Side-chain substitutions in a minibinder against a bacterial non-canonical purine NTP pyrophosphatase

The site on this bacterial non-canonical purine NTP pyrophosphatase posed a problem of mixed chemistry. Its helices and loops presented aromatic and aliphatic side chains alongside amides and carboxylates, so a binder had to cover nonpolar surface without depriving polar groups of partners. All structures and binding changes described here came from a computational model assessing predicted interfaces, and none was measured.

Target sequence: MKITYVTGNKFKVYTAEKYLNPLGFTIDSIKLDIPEIQADSIEDISVYSANIASKELNKAVLVNDSGLIIPALGDFPGPYSKYVEKTIKEDGILQLMQNQKNRDAYFLEVLVYKELDKEPKVFKSLTKGSISKNKKGTDGWSYDFIFIPEGSDKTLAEYTEDERYKFFDDEAYIKLADYIKKNQ

Starting 67-residue binder: GKTAMEFLFKLLVNYKEAAKYAGKIFRIMKEKGLEDSDPSKVKEVFEKYKDLPDKIFEAIIEVLEKL

Computed backbone of the complex, before any changes:
Amino acid sequence: MKITYVTGNKFKVYTAEKYLNPLGFTIDSIKLDIPEIQADSIEDISVYSANIASKELNKAVLVNDSGLIIPALGDFPGPYSKYVEKTIKEDGILQLMQNQKNRDAYFLEVLVYKELDKEPKVFKSLTKGSISKNKKGTDGWSYDFIFIPEGSDKTLAEYTEDERYKFFDDEAYIKLADYIKKNQ
Amino acid sequence: GKTAMEFLFKLLVNYKEAAKYAGKIFRIMKEKGLEDSDPSKVKEVFEKYKDLPDKIFEAIIEVLEKL
């Protein structure tokens, strides 16, 4: 079964293939220039993107948005995670955190599957962890260099791709696969 | 020199009470395209309210929303 995944991010495609290929899916990735929006939640951003991409491609699509949530910063960057990545980056997050005792953080991943004539279907995973004192690691993407997943003493970027994906909740991908199979 | 974003970022880093306002400030900066704007109006508000820590960031947000 084929899923059209609207993303230009190679790491997102790799992760999706890792979880979905064993469940009988192949990923066909497509990059689209979708207008960036800001919204009150990562879910609202993803739903908007899914609706636009599905209309432009005239078919069912998968989109994904993720964000870093830091309670000590009032849940910032949250829905602004992509904007922060392009401006102050993970180094800026570390500067904001330099005097914060509570280093709790959550990495929210939102998958949206949008079929042309159906309401978008949303699947979420939440990875608990903390913000490191310094950037660490050599392999990763943006916040991977400062996020220490629960159960580890290393940042995601101190792991290889094959090692780090196991820290993320795979239940969103399982539920997505079940949804598509049930509604084919 | 320095931009509104650079000035605001330094305030967010240096004032413990400011951290919770980071989301609102970055939202407004992006929505209005103010990142590279002149910091003078924000600096003026900072100087006016710097001795009122419970008011200063709300006043900064109000000015940003009007720009």
């Amino acid at each position: 079964m084929k899923i059209t995944y609207v993303t230009g991010n190679k790491f997102k495609v790799y992760t999706a293939e890792k979880y979905l290929n064993p469940l009988g899916f192949t990923i066909d990735s497509i990059k689209l220039d979708i207008p960036e929006i800001q919204a009150d939640s990562i879910e609202d951003i993803s739903v908007y993107s899914a609706n636009i991409a599905s209309k432009e491609l005239n078919k069912a699509v998968l989109v994904n948005d993720s964000g870093l949530i830091i309670p000590a910063l009032g849940d910032f960057p949250g829905p602004y995670s992509k904007y922060v990545e392009k401006t102050i980056k993970e180094d800026g997050i570390l500067q904001l955190m330099q005097n914060q005792k509570n280093r709790d953080a959550y990495f929210l991943e939102v998958l949206v599957y949008k079929e042309l004539d159906k309401e978008p279907k949303v699947f979420k995973s939440l990875t608990k962890g903390s913000i490191s004192k310094n950037k660490k690691g050599t392999d990763g993407w943006s916040y991977d260099f400062i996020f220490i997943p629960e159960g580890s003493d290393k940042t995601l970027a101190e792991y290889t791709e094959d090692e780090r994906y196991k820290f993320f909740d795979d239940e969103a991908y399982i539920k997505l696969a079940d949804y598509i199979k049930k509604n084919q | 020199g320095k931009t509104a974003m650079e000035f605001l970022f330094k305030l967010l880093v240096n004032y413990k009470e400011a951290a919770k306002y980071a989301g609102k400030i970055f939202r407004i900066m992006k929505e209005k395209g103010l990142e590279d704007s002149d910091p003078s109006k924000v600096k003026e508000v900072f100087e006016k309210y710097k001795d009122l820590p419970d008011k200063i960031f709300e006043a900064i947000i109000e000015v940003l929303e009007k720009l």

Each candidate carried substitutions in the binder and was compared with its parent, the best design up to that point.

Applied to the starting design, V13G in helix 1 was predicted to be roughly binding-neutral. Valine had rested against target Q95, whereas glycine formed backbone hydrogen bonds to target Q98 and N99. Nearby packing also changed, with binder M5 reaching target I88 and binder F9 exchanging target G92 and Q95 for F76. The gains and losses may have cancelled, and the parent was retained.

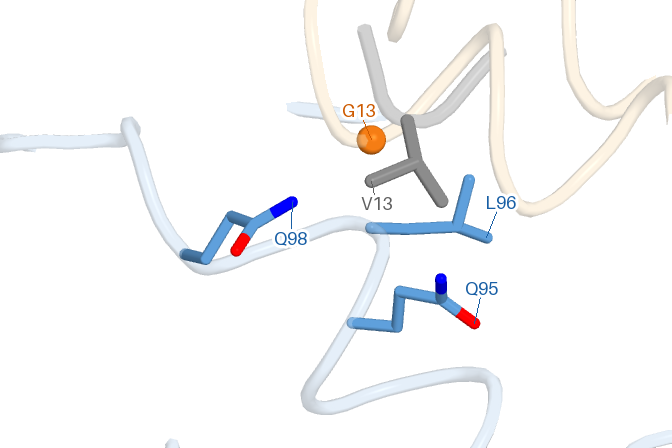
V13G beside target Q95, L96 and Q98, with the old side chain in gray, the new residue in orange and target residues in blue. Here and below, any dashes link polar atoms that lie close in one sampled model; the description keeps to bonds found in a majority of the models.

The next candidate combined N14Q in helix 1 with A22I in helix 2, and it greatly improved predicted binding. Position 14 made no persistent target contact as either amide. Isoleucine at 22 kept alanine's contact with target F76 and extended to L96, while binder M5 gained target T87 and binder F26 gained target V84. Better filling of a nonpolar space was a plausible explanation, although neither substitution was tested alone. This candidate became the parent.

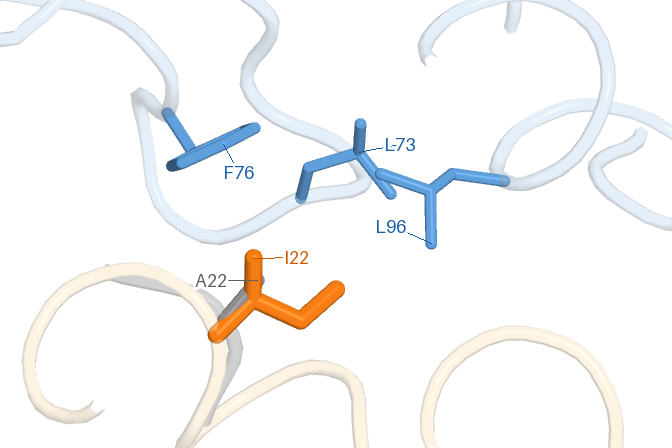
A22I beside target L73, F76 and L96.

With K30I and E31G in helix 2, the binder was expected to hold the target about as before. K30 had formed a salt bridge with target E36 and lain against Y83, whereas isoleucine lost the charge pair and met both Y80 and Y83. Position 31 only grazed target Q38 in either form, and binder M5 and F26 lost some packing. The added tyrosine contact may have offset these losses. Neither substitution was kept.

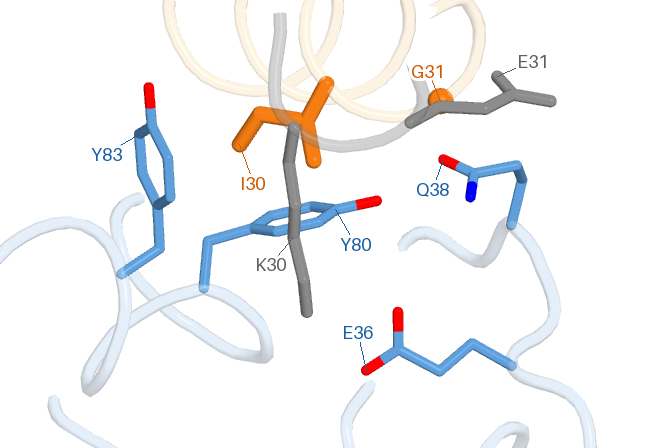
K30I and E31G beside target E36, Q38, Y80 and Y83.

When V13G was tried on the current parent, modelled binding worsened. Valine's contact with target Q95 was again lost, this time in exchange for a backbone hydrogen bond to N99 and no new packing elsewhere. The effect of glycine therefore appeared to depend on the surrounding sequence, and the parent stood.

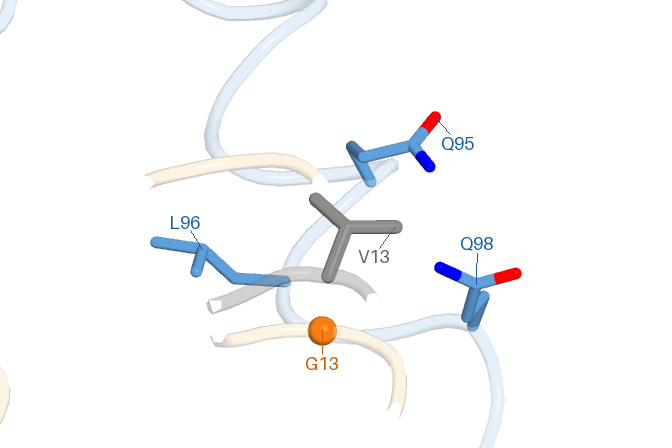
V13G beside target Q95, L96 and Q98.

Applied together, L12F in helix 1 and E31H in helix 2 were computed to be roughly neutral. Phenylalanine, like leucine, only brushed target L96, so its larger ring brought little extra contact. Histidine lay more fully against target Q38 than glutamate had, apparently to little benefit. The pair was not carried forward.

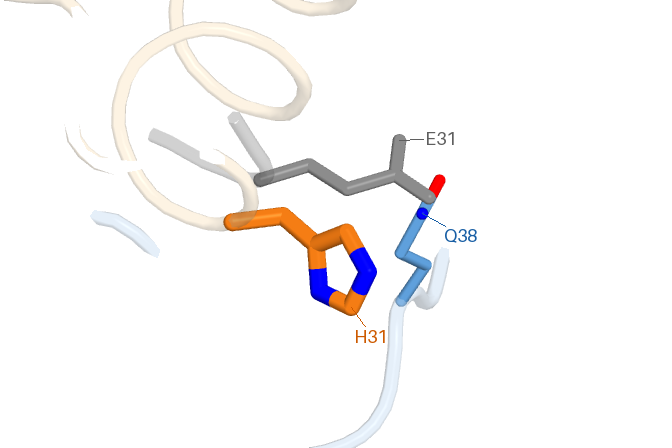
E31H beside target Q38.

Pairing F9V in helix 1 with F26W in helix 2 severely impaired predicted binding. In the parent, F9 had covered target I88, G92, Q95 and L96, and F26 had sat among target F76, Y83, V84 and I88. The candidate could not be placed reliably on the target and was discarded. Valine may have been too short or tryptophan too bulky, but there were no dependable contacts to decide between them.

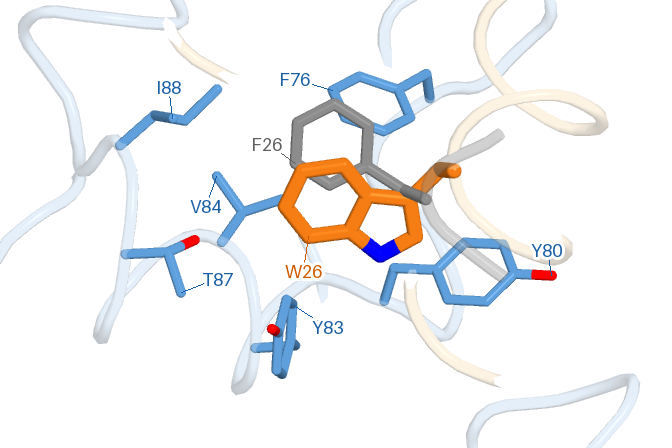
F26W beside target F76, Y80, Y83, V84, T87 and I88.

Once F26M and K30E were introduced into helix 2, the binder was predicted to bind far more loosely. It shifted on the target, and methionine met target F76 and Y80 but missed Y83, V84 and I88, which the ring had covered. At position 30, the salt bridge to target E36 gave way to a glutamate close to the like-charged target D40. Lost aromatic packing and charge repulsion could each have contributed, and the parent was kept.

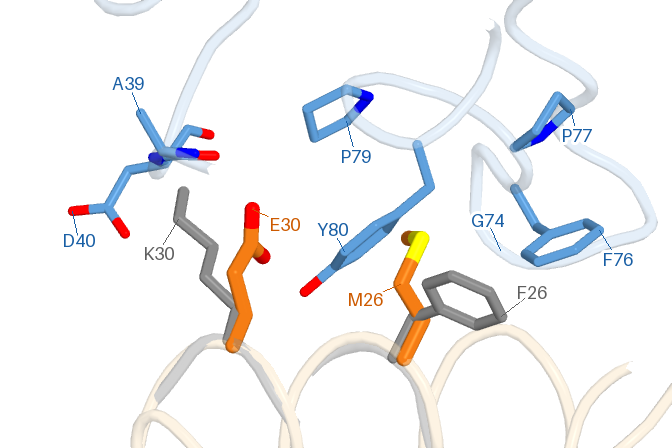
F26M and K30E beside target D40, F76 and Y80, with the parent laid onto the new pose.

With M29L in helix 2, predicted binding improved. Methionine had leaned on target Y83, which leucine scarcely reached, so the contacts did not explain the gain. Leucine is less flexible and well suited to helices, and it might have steadied the binder itself. This candidate became the parent.

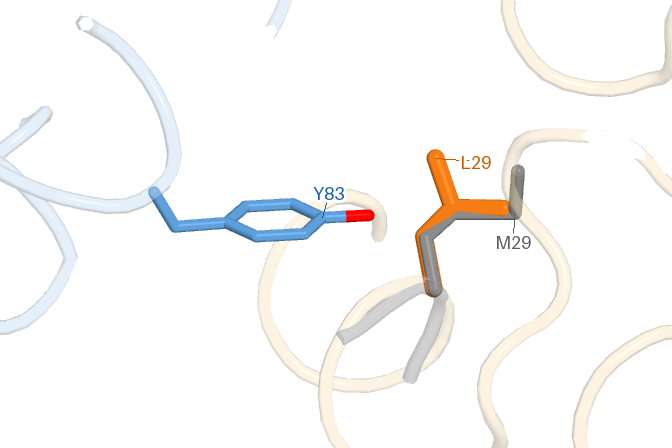
M29L beside target Y83.

Applied to this parent, F9I and F26H strongly disfavored binding in the model. No trustworthy arrangement of the complex emerged to replace the nonpolar contacts that both phenylalanines had made around target I88. Isoleucine branches next to the backbone, as valine does, and may have fitted poorly at 9, while histidine may have been too polar at 26. The two effects could not be separated, and both substitutions were dropped.

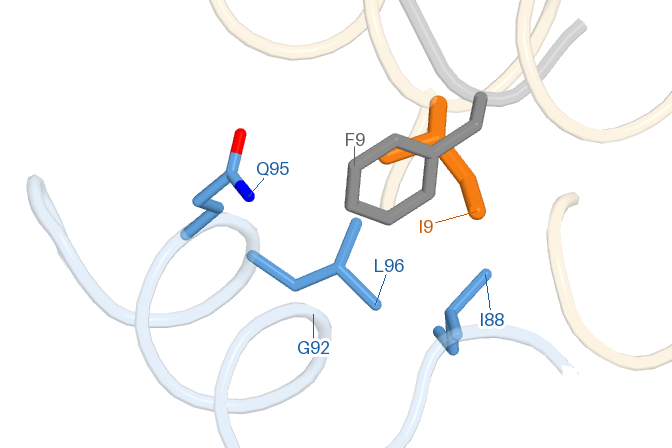
F9I beside target I88, G92, Q95 and L96, with the candidate laid onto the parent's pose.

Combining F9L with V13G in helix 1 improved predicted binding. Leucine preserved phenylalanine's contacts with target I88, G92, Q95 and L96, and glycine traded valine's contact with target Q95 for a backbone hydrogen bond to N99. Binder M5 gained target I88 and binder I22 gained target L73, although binder F26 lost target V84. Since V13G alone had not helped earlier parents, the two smaller residues may have let the helix settle closer together with its partner surface, but F9L was never tested alone. This candidate became the parent.

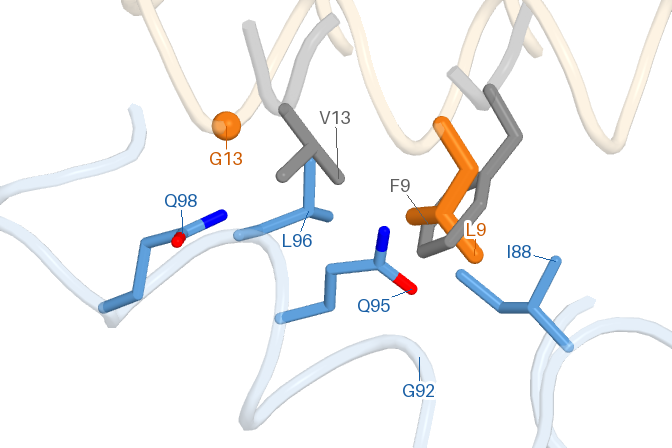
F9L and V13G beside target I88, G92, Q95, L96 and Q98.

With R27K in helix 2, the binder was expected to bind much as before. Arginine had lain against target Q38 and Y80 and formed a hydrogen bond to Q38, whereas lysine kept only the tyrosine contact. That hydrogen bond therefore seemed to contribute little. Arginine was retained.

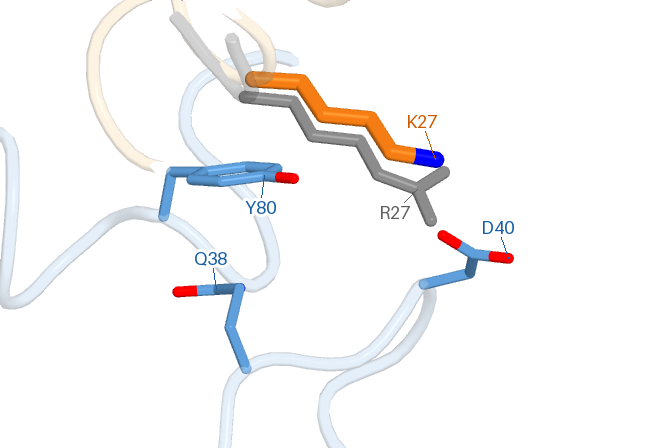
R27K beside target Q38, D40 and Y80.

Modelled binding with E31N in helix 2 held roughly steady. Glutamate and asparagine both rested against target Q38. Together with the neutral candidates that had carried glycine or histidine here, this suggested that position 31 needed neither a charge nor a particular shape. The parent was unchanged.

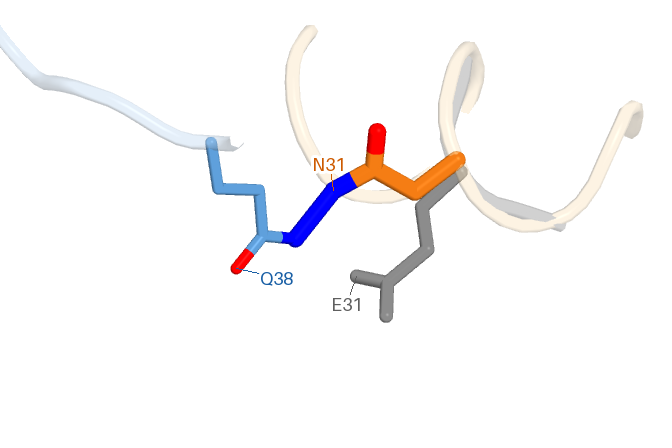
E31N beside target Q38.

In helix 1, M5S was computed to disfavor binding strongly. Methionine had stretched across target Y83, T87 and I88, but serine made no lasting contact, and binder F26 also lost target Y83. Because this substitution was made alone, it offered direct evidence that position 5 mattered, probably through the reach of its nonpolar side chain. Methionine stayed.

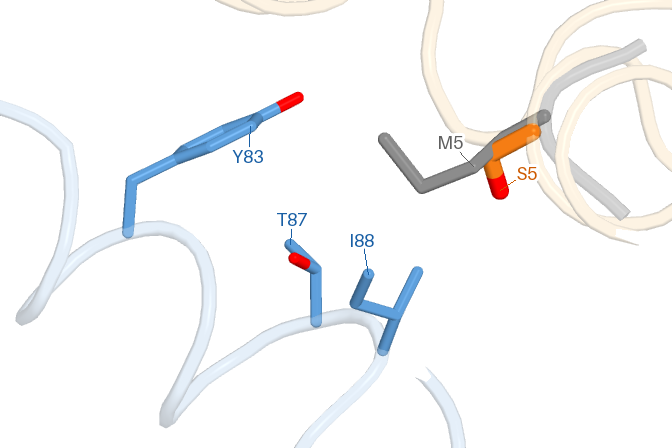
M5S beside target Y83, T87 and I88.

The combination of A19I and F26Y in helix 2 greatly impaired predicted binding. In the parent, A19 had touched target L73 and F26 had nestled among target F76, Y83 and I88, but the candidate's position on the target was uncertain. Isoleucine may have crowded L73, or the tyrosine hydroxyl may have lacked room or a polar partner. Neither substitution was kept.

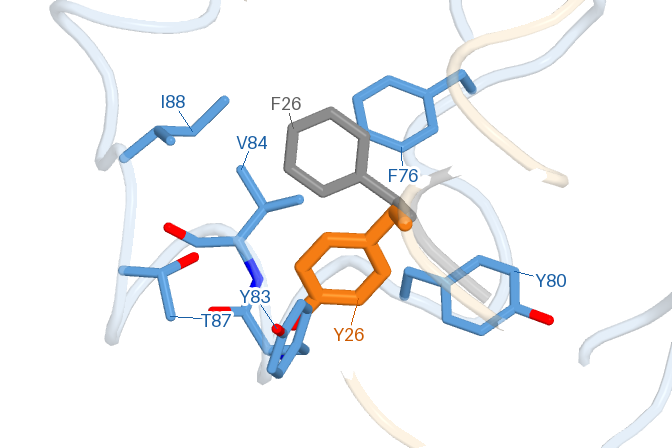
F26Y beside target F76, Y80, Y83, V84, T87 and I88, with the candidate laid onto the parent's pose.

Carrying G13Y in helix 1 and I22V in helix 2, the binder was predicted to bind much more weakly. Tyrosine lay across target G92, Q95 and L96, and the backbone hydrogen bond moved from target N99 to Q98. Valine kept target F76 and L96 but lost L73. In addition, binder M5 lost target Y83 and I88, and binder L9 lost target G92. The large ring may have propped helix 1 away, or the shorter valine may have left a gap. The parent stood.

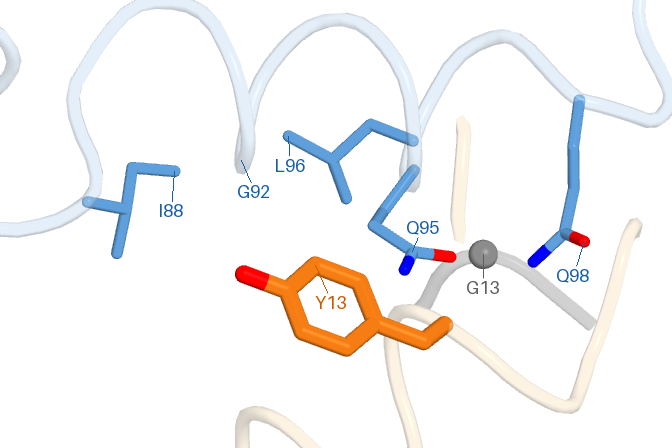
G13Y beside target I88, G92, Q95, L96 and Q98.

With M5Y in helix 1 and R27S in helix 2, computed binding worsened sharply. Methionine had spanned target Y83, T87 and I88, and arginine had engaged target Q38 and Y80, but the model found no reliable placement for the candidate. A rigid ring may not have fitted where flexible methionine had, and serine may have been too short to reach Y80. The pair was discarded.

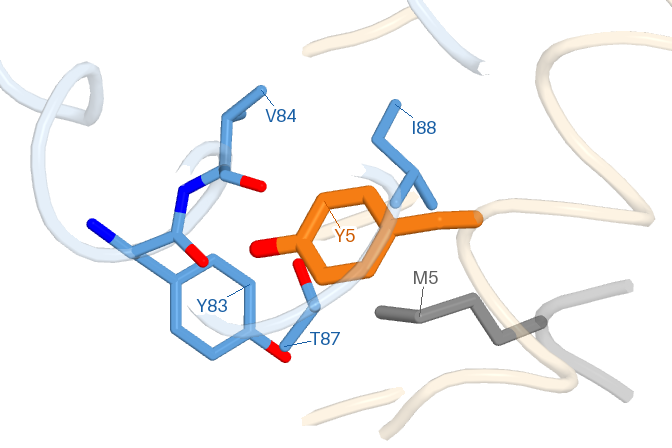
M5Y beside target Y83, V84, T87 and I88, with the candidate laid onto the parent's pose.

The best design of the series carried F9L, V13G, N14Q, A22I and M29L. It was predicted to bind far better than the starting design, and its interface was modelled with confidence.

Final binder sequence: GKTAMEFLLKLLGQYKEAAKYIGKIFRILKEKGLEDSDPSKVKEVFEKYKDLPDKIFEAIIEVLEKL

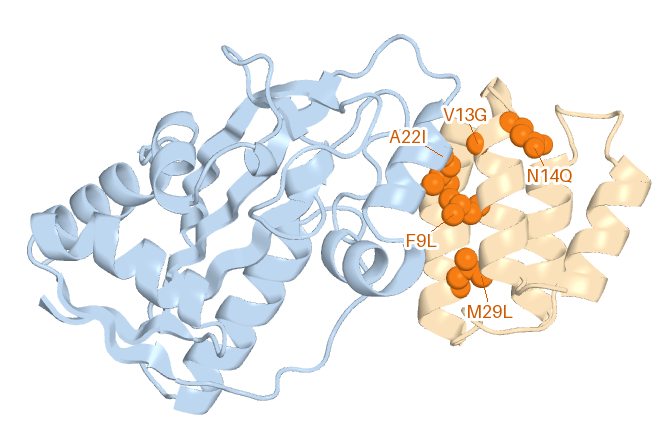
The final complex, with the target in pale blue, the binder in pale orange and the side chains that differ from the start as orange spheres.

Overall, the predictions favored a nonpolar face built from binder positions 5, 9, 22 and 26. This meant a long, flexible methionine at 5 against target Y83, T87 and I88, leucine at 9 in company with glycine at 13, isoleucine at 22 against target L73, F76 and L96, and phenylalanine at 26 among target F76, Y83 and I88. Leucine was preferred to methionine at 29. At the polar edge, binder K30 paired with target E36 and binder E35 hydrogen-bonded to target Y83, while position 27 accepted either arginine or lysine and position 31 appeared permissive. The predictions argued against serine at 5 and gave no support to glycine at 13 on its own. They also disfavored every candidate that replaced F26, as well as those with valine or isoleucine at 9, tyrosine at 5 or 13, or glutamate at 30 near target D40, although each of those substitutions was tested only alongside another.